Designing a nanobody against a Ycf34 family protein

A tryptophan, with its broad indole ring, is the most distinctive residue of this site on a Ycf34 family protein. It sits on a strand among methionine and aliphatic side chains. The site also takes in a threonine-rich helical stretch and loops bearing glutamine and histidine.

Target sequence: MCICVNCAYVDRCQTYHTVETVHQQPHLSEEPDFEPVHPLINVNLYDHGQGMEWDVVGCESFTEETGRWARLRPGELIPT

Starting nanobody: EVQLVESGGGLVQAGGSLRLSCVASGIILGDGLHAWYRQPPGNERDWVATIVLHIAVDADSVKGRFTVSRDNAKNTLYLQMNSLEPEDTATYYCWDQDNNIWGQGTLVTVSS

In silico complex, binder last:
């Protein structure tokens, strides 16, 4: 699970916006304006390499706001 | 029509370098997800590297030796391959995620 769902920057973060593209998920914002410092991305492949899961497992810009994604999208399932 | 065309493959000695190109027509690559794969002779197609927006990730087998990039002015995806090894011998393909389109491939042969 990506740490970004509990980050204060999740809806402004250029890295999380990229993760949404990789996972073919809707974007929280179409114009993210925050470039994080040193996001650490773990890449897992599935579907014979044509499917990718990007998991941000660390980030020097991480600013904890537990539940921020869920507050922005009430009633929706948190992306895995 | 939507088409990806790879070029730049050839025969190269171990330790050498090549730059592959993948020119897109009928679509604009933009900031979308584009990737390089390779198929070694007699083996399955393996992931090599992916670029999306300006973030690039690569497979462990090529880490530090290959660099994926995109030139949106030329609508072209690149793969810079350095420190080539015989194990890098394969047909290299580019892939566009949004349309699920593959190129025809370009053969790279690395001799020892």

Every structure and binding outcome here is a computed prediction, with no laboratory measurement behind it. Residues are numbered sequentially along each chain, not by an antibody scheme.

At the start, the binder's CDR2 loop lays V52, I55 and V57 against that tryptophan, target W54. Binder W47 and T50 meet target M52, CDR1 touches target V22, and CDR3 reaches target Q24 and Q50. All mutations are in the binder, and each mutant is made from and compared with the parent, the best design so far.

Should V57I be considered a gain-of-binding mutation?

Result: No, it is predicted to be neutral. The slightly longer CDR2 side chain rests on target M52 instead of V43 and W54, and binder Y37 gains a hydrogen bond to the backbone of target Q50. Gains and losses seem to cancel, and the parent keeps valine.

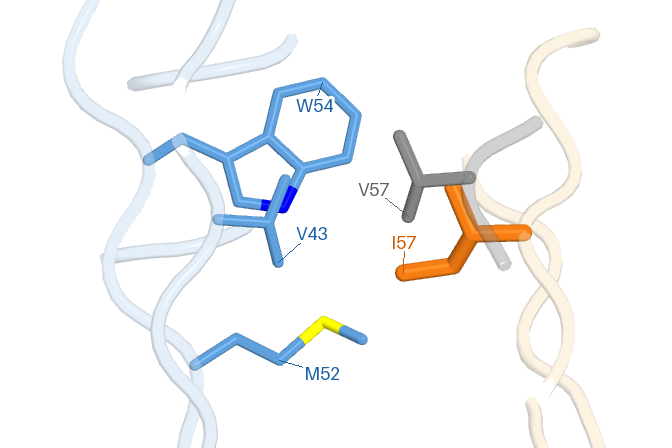
V57I beside target V43, M52 and W54, with the old side chain gray, the new one orange and target residues blue. These views use one predicted model apiece and draw its polar contacts as dashes; the discussion ignores those that don't recur across predictions.

Were the binder to carry V57S, how would it fare against the parent?

Result: Likely worse. Valine packs against target V43 and W54, whereas the model cannot place the serine version reliably. A small polar group is probably a poor cover for this greasy patch. Valine stays.

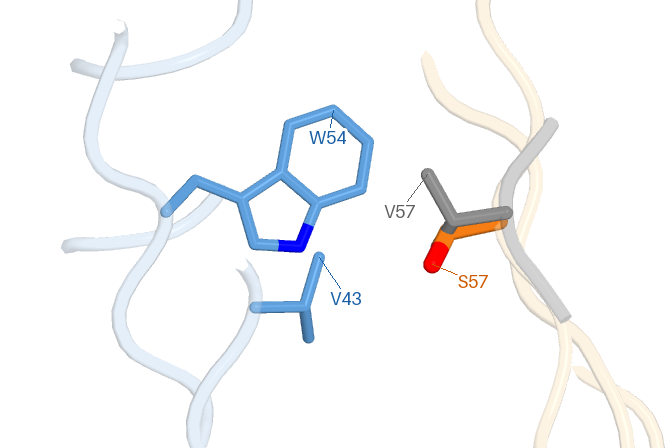
V57S with target V43 and W54.

Do L53E and N100T together leave binding unchanged?

Result: No, predicted binding rises sharply. In CDR2, leucine only grazes target Q14 and T18, while glutamate hydrogen-bonds to target H17, T18 and T21, including the T18 backbone. Binder I55 also picks up target I41. In CDR3, N100T gives up a hydrogen bond to target Q50. A carboxylate suits the helix's hydroxyl and imidazole donors, making it the likelier cause, though the mutations are not tested apart. Both enter the new parent.

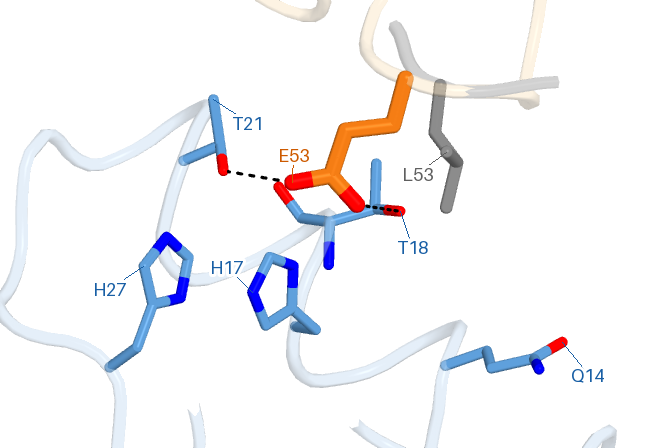
L53E with target Q14, H17, T18, T21 and H27.

Which tag fits D31E with E53G: better, worse or tie?

Result: Worse, by a large predicted margin. Glycine has no side chain to continue the hydrogen bonds to target H17, T18 and T21. In CDR1, D31E loses only a faint touch on target T21, so the missing glutamate plausibly matters more. Neither mutation is kept.

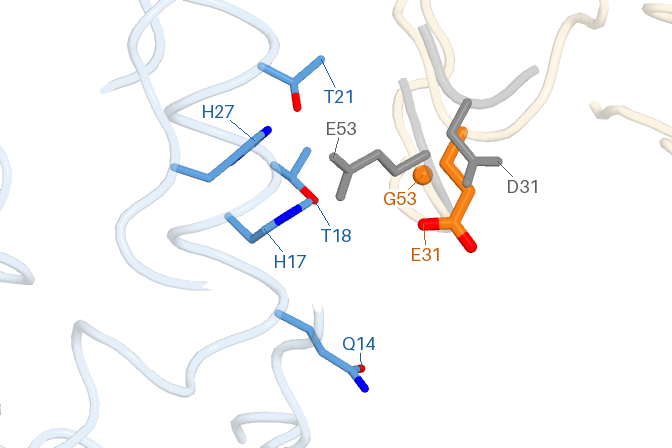
E53G and D31E with target residues including H17, T18 and T21.

What's the verdict on T50Y?

Result: Unfavorable, with weaker predicted binding. This CDR2 threonine rests on target M52; tyrosine also reaches target V43 and L45 and hydrogen-bonds to W54. But the binder shifts. Its L33 leaves target V22, its W47 leaves target M52, its Y37 switches from the backbone of target G49 to that of Y46, and its E44 approaches the like-charged target D47. The ring's local gains apparently cost more elsewhere, and threonine stays.

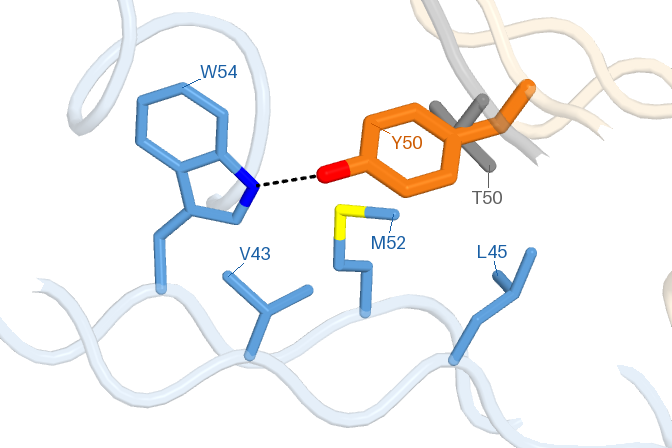
T50Y among target V43, L45, M52 and W54.

Should E53N with W95T count as a gain-of-binding mutant?

Result: No, it is predicted to lose a great deal. The shorter, neutral asparagine hydrogen-bonds to target T18 but not to H17 or T21. In CDR3, W95T removes a light contact with target Q50. Binder Q97 also lets go of target V22 and Q24, although binder N99 finds the backbone of target Q50. Either mutation could be responsible, and both are dropped.

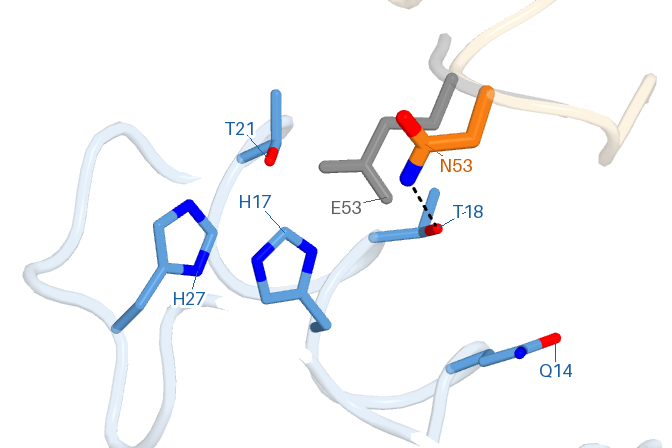
E53N with target residues including H17, T18 and T21.

How would a binder carrying V57W fare relative to the parent?

Result: Likely far worse. Tryptophan keeps valine's contact with target V43 but loses W54, and nearby binder I55 comes off target T15 and I41. Taken with the isoleucine and serine mutants, this suggests that the position needs modest size as well as hydrophobicity. The parent stands.

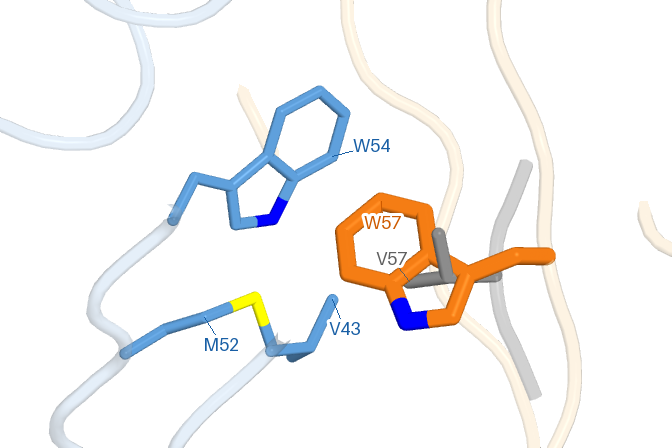
V57W beside target V43, M52 and W54.

Does E53Q with V57T leave binding unchanged?

Result: No, computed binding falls steeply. Glutamine still hydrogen-bonds to target H17, T18 and T21, but loses the T18 backbone bond and the packing against H17. Threonine keeps valine's partners and adds target I41, which binder I55 loses. These modest contact changes hardly explain the drop. Removing a charge, or putting a hydroxyl in a nonpolar patch, may be costly even when shape is preserved. Neither mutation goes forward.

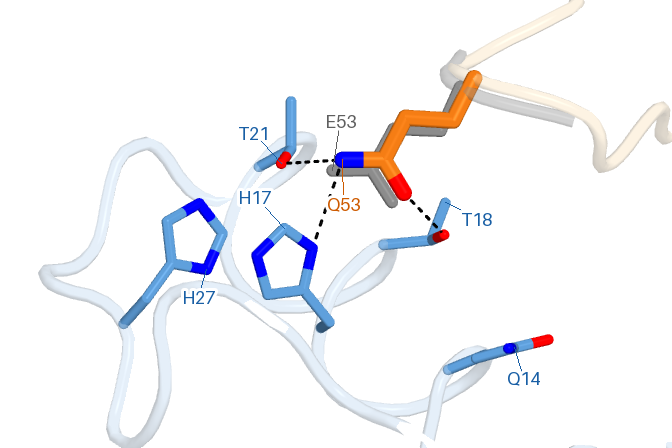
E53Q with target Q14, H17, T18, T21 and H27.

Is D98L best tagged better, worse or tie?

Result: A predicted tie. Aspartate and leucine alike merely brush target Q24 from CDR3, which may be why such different chemistry matters so little. Binder E53 loses its bond to the backbone of target T18 without evident cost. The parent keeps aspartate.

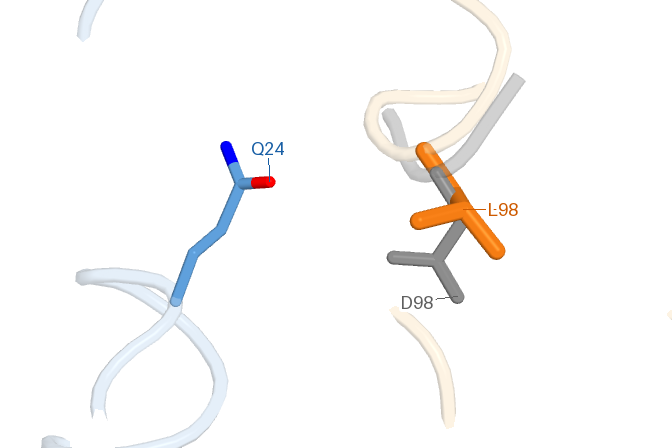
D98L beside target Q24.

What's the verdict on G32S?

Result: Neutral, with modelled binding about the same. This CDR1 glycine skims target T21, and serine finds no lasting partner. Binder Q97 loses its bond to the backbone of target V22, but the position itself seems peripheral. Glycine stays.

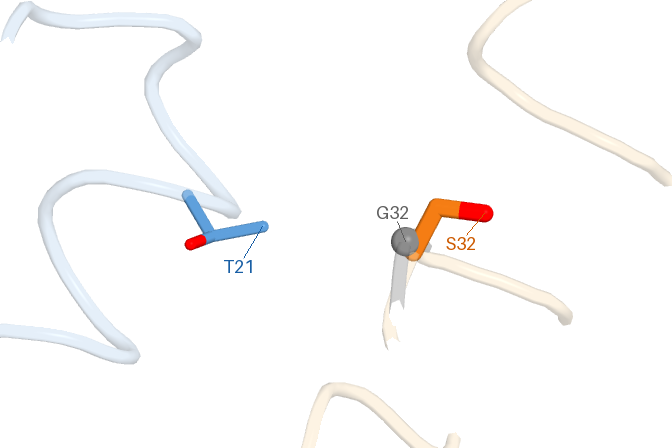
G32S beside target T21.

Should V52T be considered a gain-of-binding mutation?

Result: No, a large loss is predicted. This CDR2 valine bridges the target's helix and strand, touching T18, T21, V22 and W54. With threonine, no dependable arrangement emerges. The mutation swaps a methyl for a hydroxyl, so the likely penalty is burying a polar group without a partner. It is discarded.

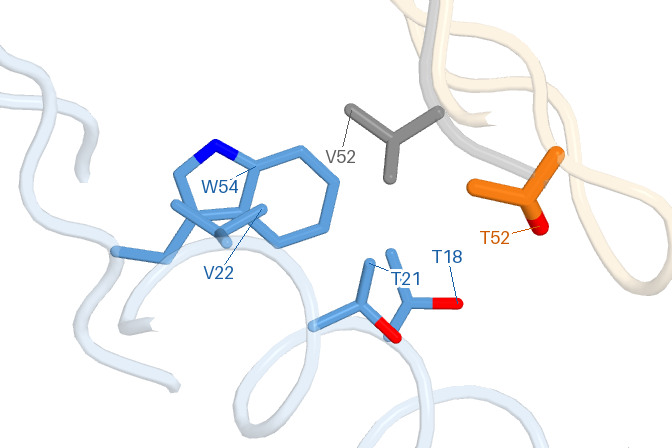
V52T among target T18, T21, V22 and W54.

Were the binder to carry V52F, how would it compare with the parent?

Result: Likely much worse. Valine's fit against target T18, T21, V22 and W54 gives way to a placement too uncertain to interpret. Phenylalanine is nonpolar but presumably too large, so this spot appears sensitive to both size and polarity. Valine remains.

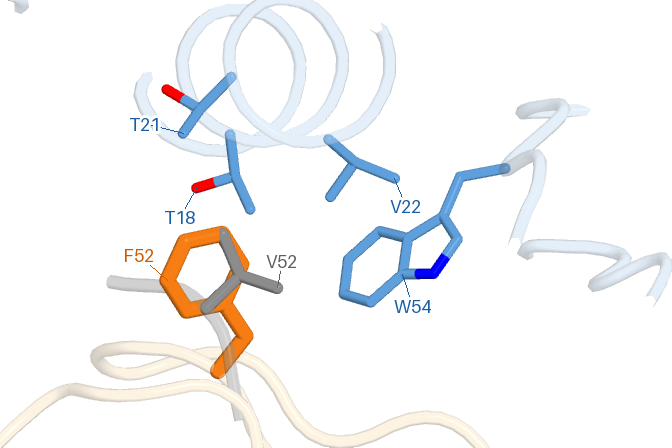
V52F among target T18, T21, V22 and W54.

Do L33V and E53Y leave binding unchanged?

Result: No, predicted binding drops a long way. In CDR1, valine keeps leucine's contact with target V22 and adds T21. Tyrosine hydrogen-bonds to target H17 and T21 but no longer to T18. Binder I55 loses target I41, and binder Q97 its bond to target V22. A bulky phenol may be a poor substitute for a carboxylate, though L33V could share the blame. Both are left behind.

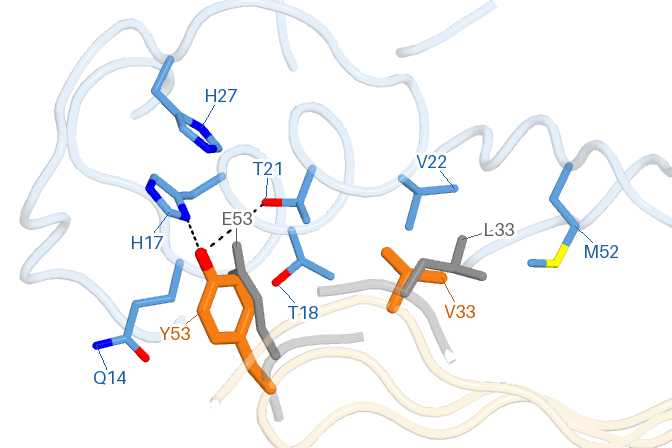
E53Y and L33V with target residues including H17, T18, T21, V22 and M52.

Which tag suits T50F with V57M: better, worse or tie?

Result: Far worse, as computed. Phenylalanine extends from target M52 to V43 and W54, while methionine holds none of valine's contacts. Much as with T50Y, binder L33, Y37 and W47 lose their respective links to target V22, G49 and M52, and binder D46 nears the like-charged target D47. The repeated pattern suggests that a ring at position 50 disturbs the wider interface, though V57M may also hurt. The parent is unchanged.

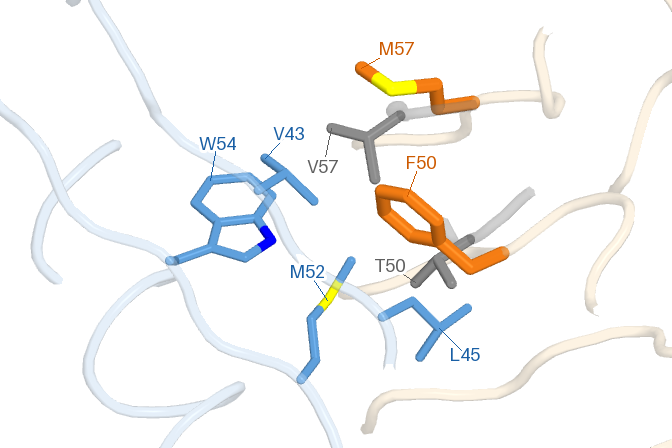
T50F and V57M with target V43, L45, M52 and W54.

What's the verdict on Q97R?

Result: Favorable, as predicted binding improves. The CDR3 glutamine hydrogen-bonds to the backbone of target V22 and lies against Q24. Arginine preserves these contacts, adds a bond to the backbone of target T21 and packs against V22. Its long reach and donor-rich guanidinium probably suit the carbonyls exposed at the helix end. This mutant becomes the parent.

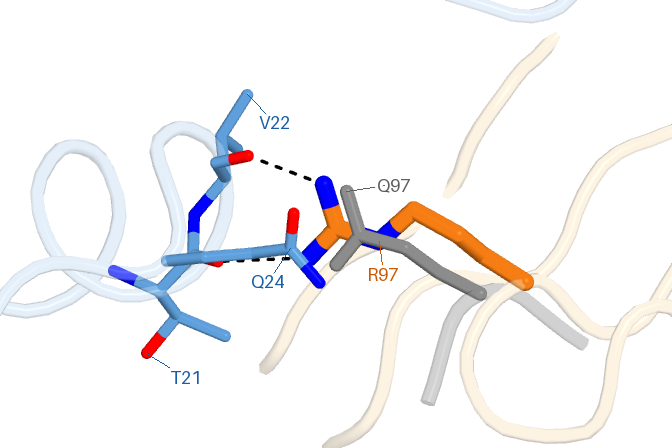
Q97R with target T21, V22 and Q24.

Should L33F with H34D count as a gain-of-binding mutant?

Result: Yes, it is predicted to gain binding. In CDR1, leucine by now only grazes target V22 and M52, whereas phenylalanine settles on M52, and aromatic rings generally pair well with methionine. Binder Y37 gains bonds to the backbone of target H48 and Q50, while binder W102 leaves Q50. Neither residue at binder position 34 steadily touches the target, but an indirect effect is possible, so the credit belongs to the pair. Both join the parent.

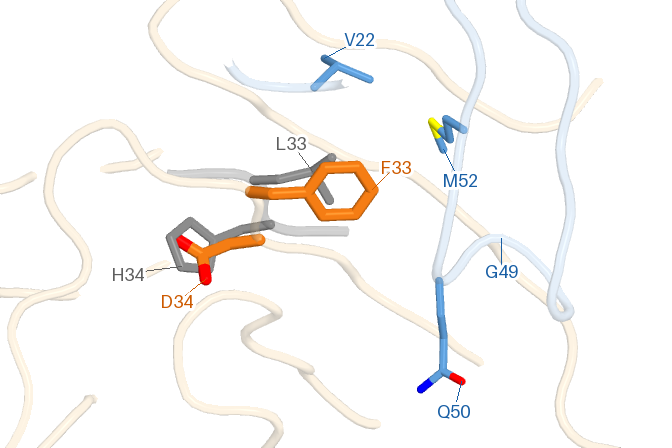
L33F and H34D with target V22, G49, Q50 and M52.

Does D31S leave binding unchanged?

Result: Yes, predicted binding is essentially unchanged. Both side chains make only glancing contact with target T21, so the charge at this CDR1 position seems to matter little. Aspartate is retained.

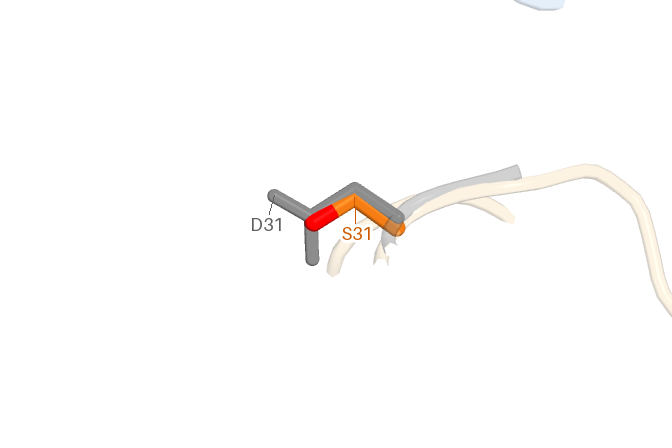
D31S, with no target residue near enough to be drawn.

Were the binder to carry E53Q and W95T, how would it fare against the parent?

Result: Likely far worse. Glutamine hydrogen-bonds only to target T18, giving up H17 and T21, and threonine loses tryptophan's packing against target Q50. Binder F33 moves from target M52 to V22, and binder Y37 releases target H48. Contacts suffer at both helix and loop, so neither mutation can be singled out. The parent stands.

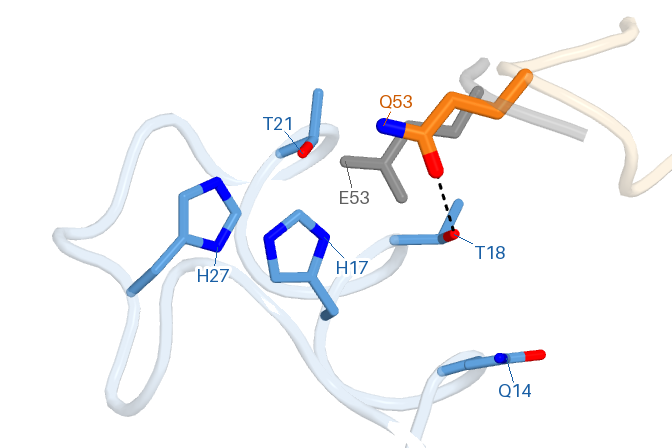
E53Q with target residues including H17, T18 and T21.

The best design overall carries L33F, H34D, L53E, Q97R and N100T. It is predicted to bind far better than the start, and its interface is modelled with confidence.

Final sequence: EVQLVESGGGLVQAGGSLRLSCVASGIILGDGFDAWYRQPPGNERDWVATIVEHIAVDADSVKGRFTVSRDNAKNTLYLQMNSLEPEDTATYYCWDRDNTIWGQGTLVTVSS

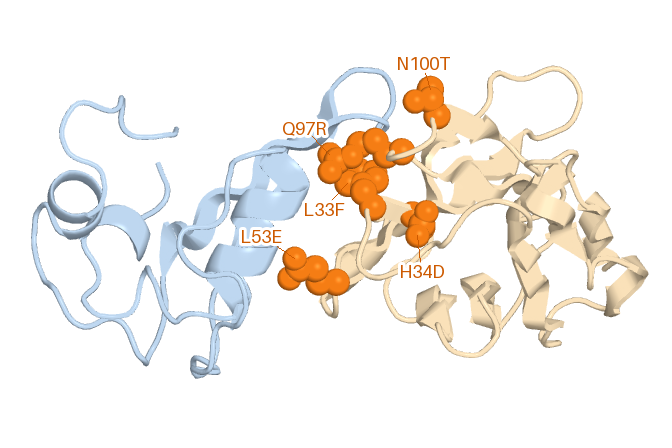
The whole final complex, with the target pale blue, the binder pale orange and side chains that differ from the start as orange spheres.

What does this target want from a binder?

The predictions favor compact hydrophobic side chains around target W54, supplied by binder V52, I55 and V57, with isoleucine tolerated at 57. Facing target H17, T18 and T21, they favor glutamate at binder position 53. Every mutant that replaces it fares far worse, although each also carries a second mutation.

They also favor arginine at binder position 97, donating hydrogen bonds to the backbone of target T21 and V22. Target M52 is covered by binder W47, a small T50 and F33, the last favored in company with D34. Along the target loop from H48 to Q50, binder Y37 bonds to the backbone and binder W95 rests on Q50.

The changes tried singly at binder positions 31, 32 and 98 make little difference. The predictions argue against polar or bulky aromatic residues at 52 and 57, against giving up the carboxylate at 53, and against rings at 50, which gain local contacts while disrupting others and bringing acidic binder residues near target D47.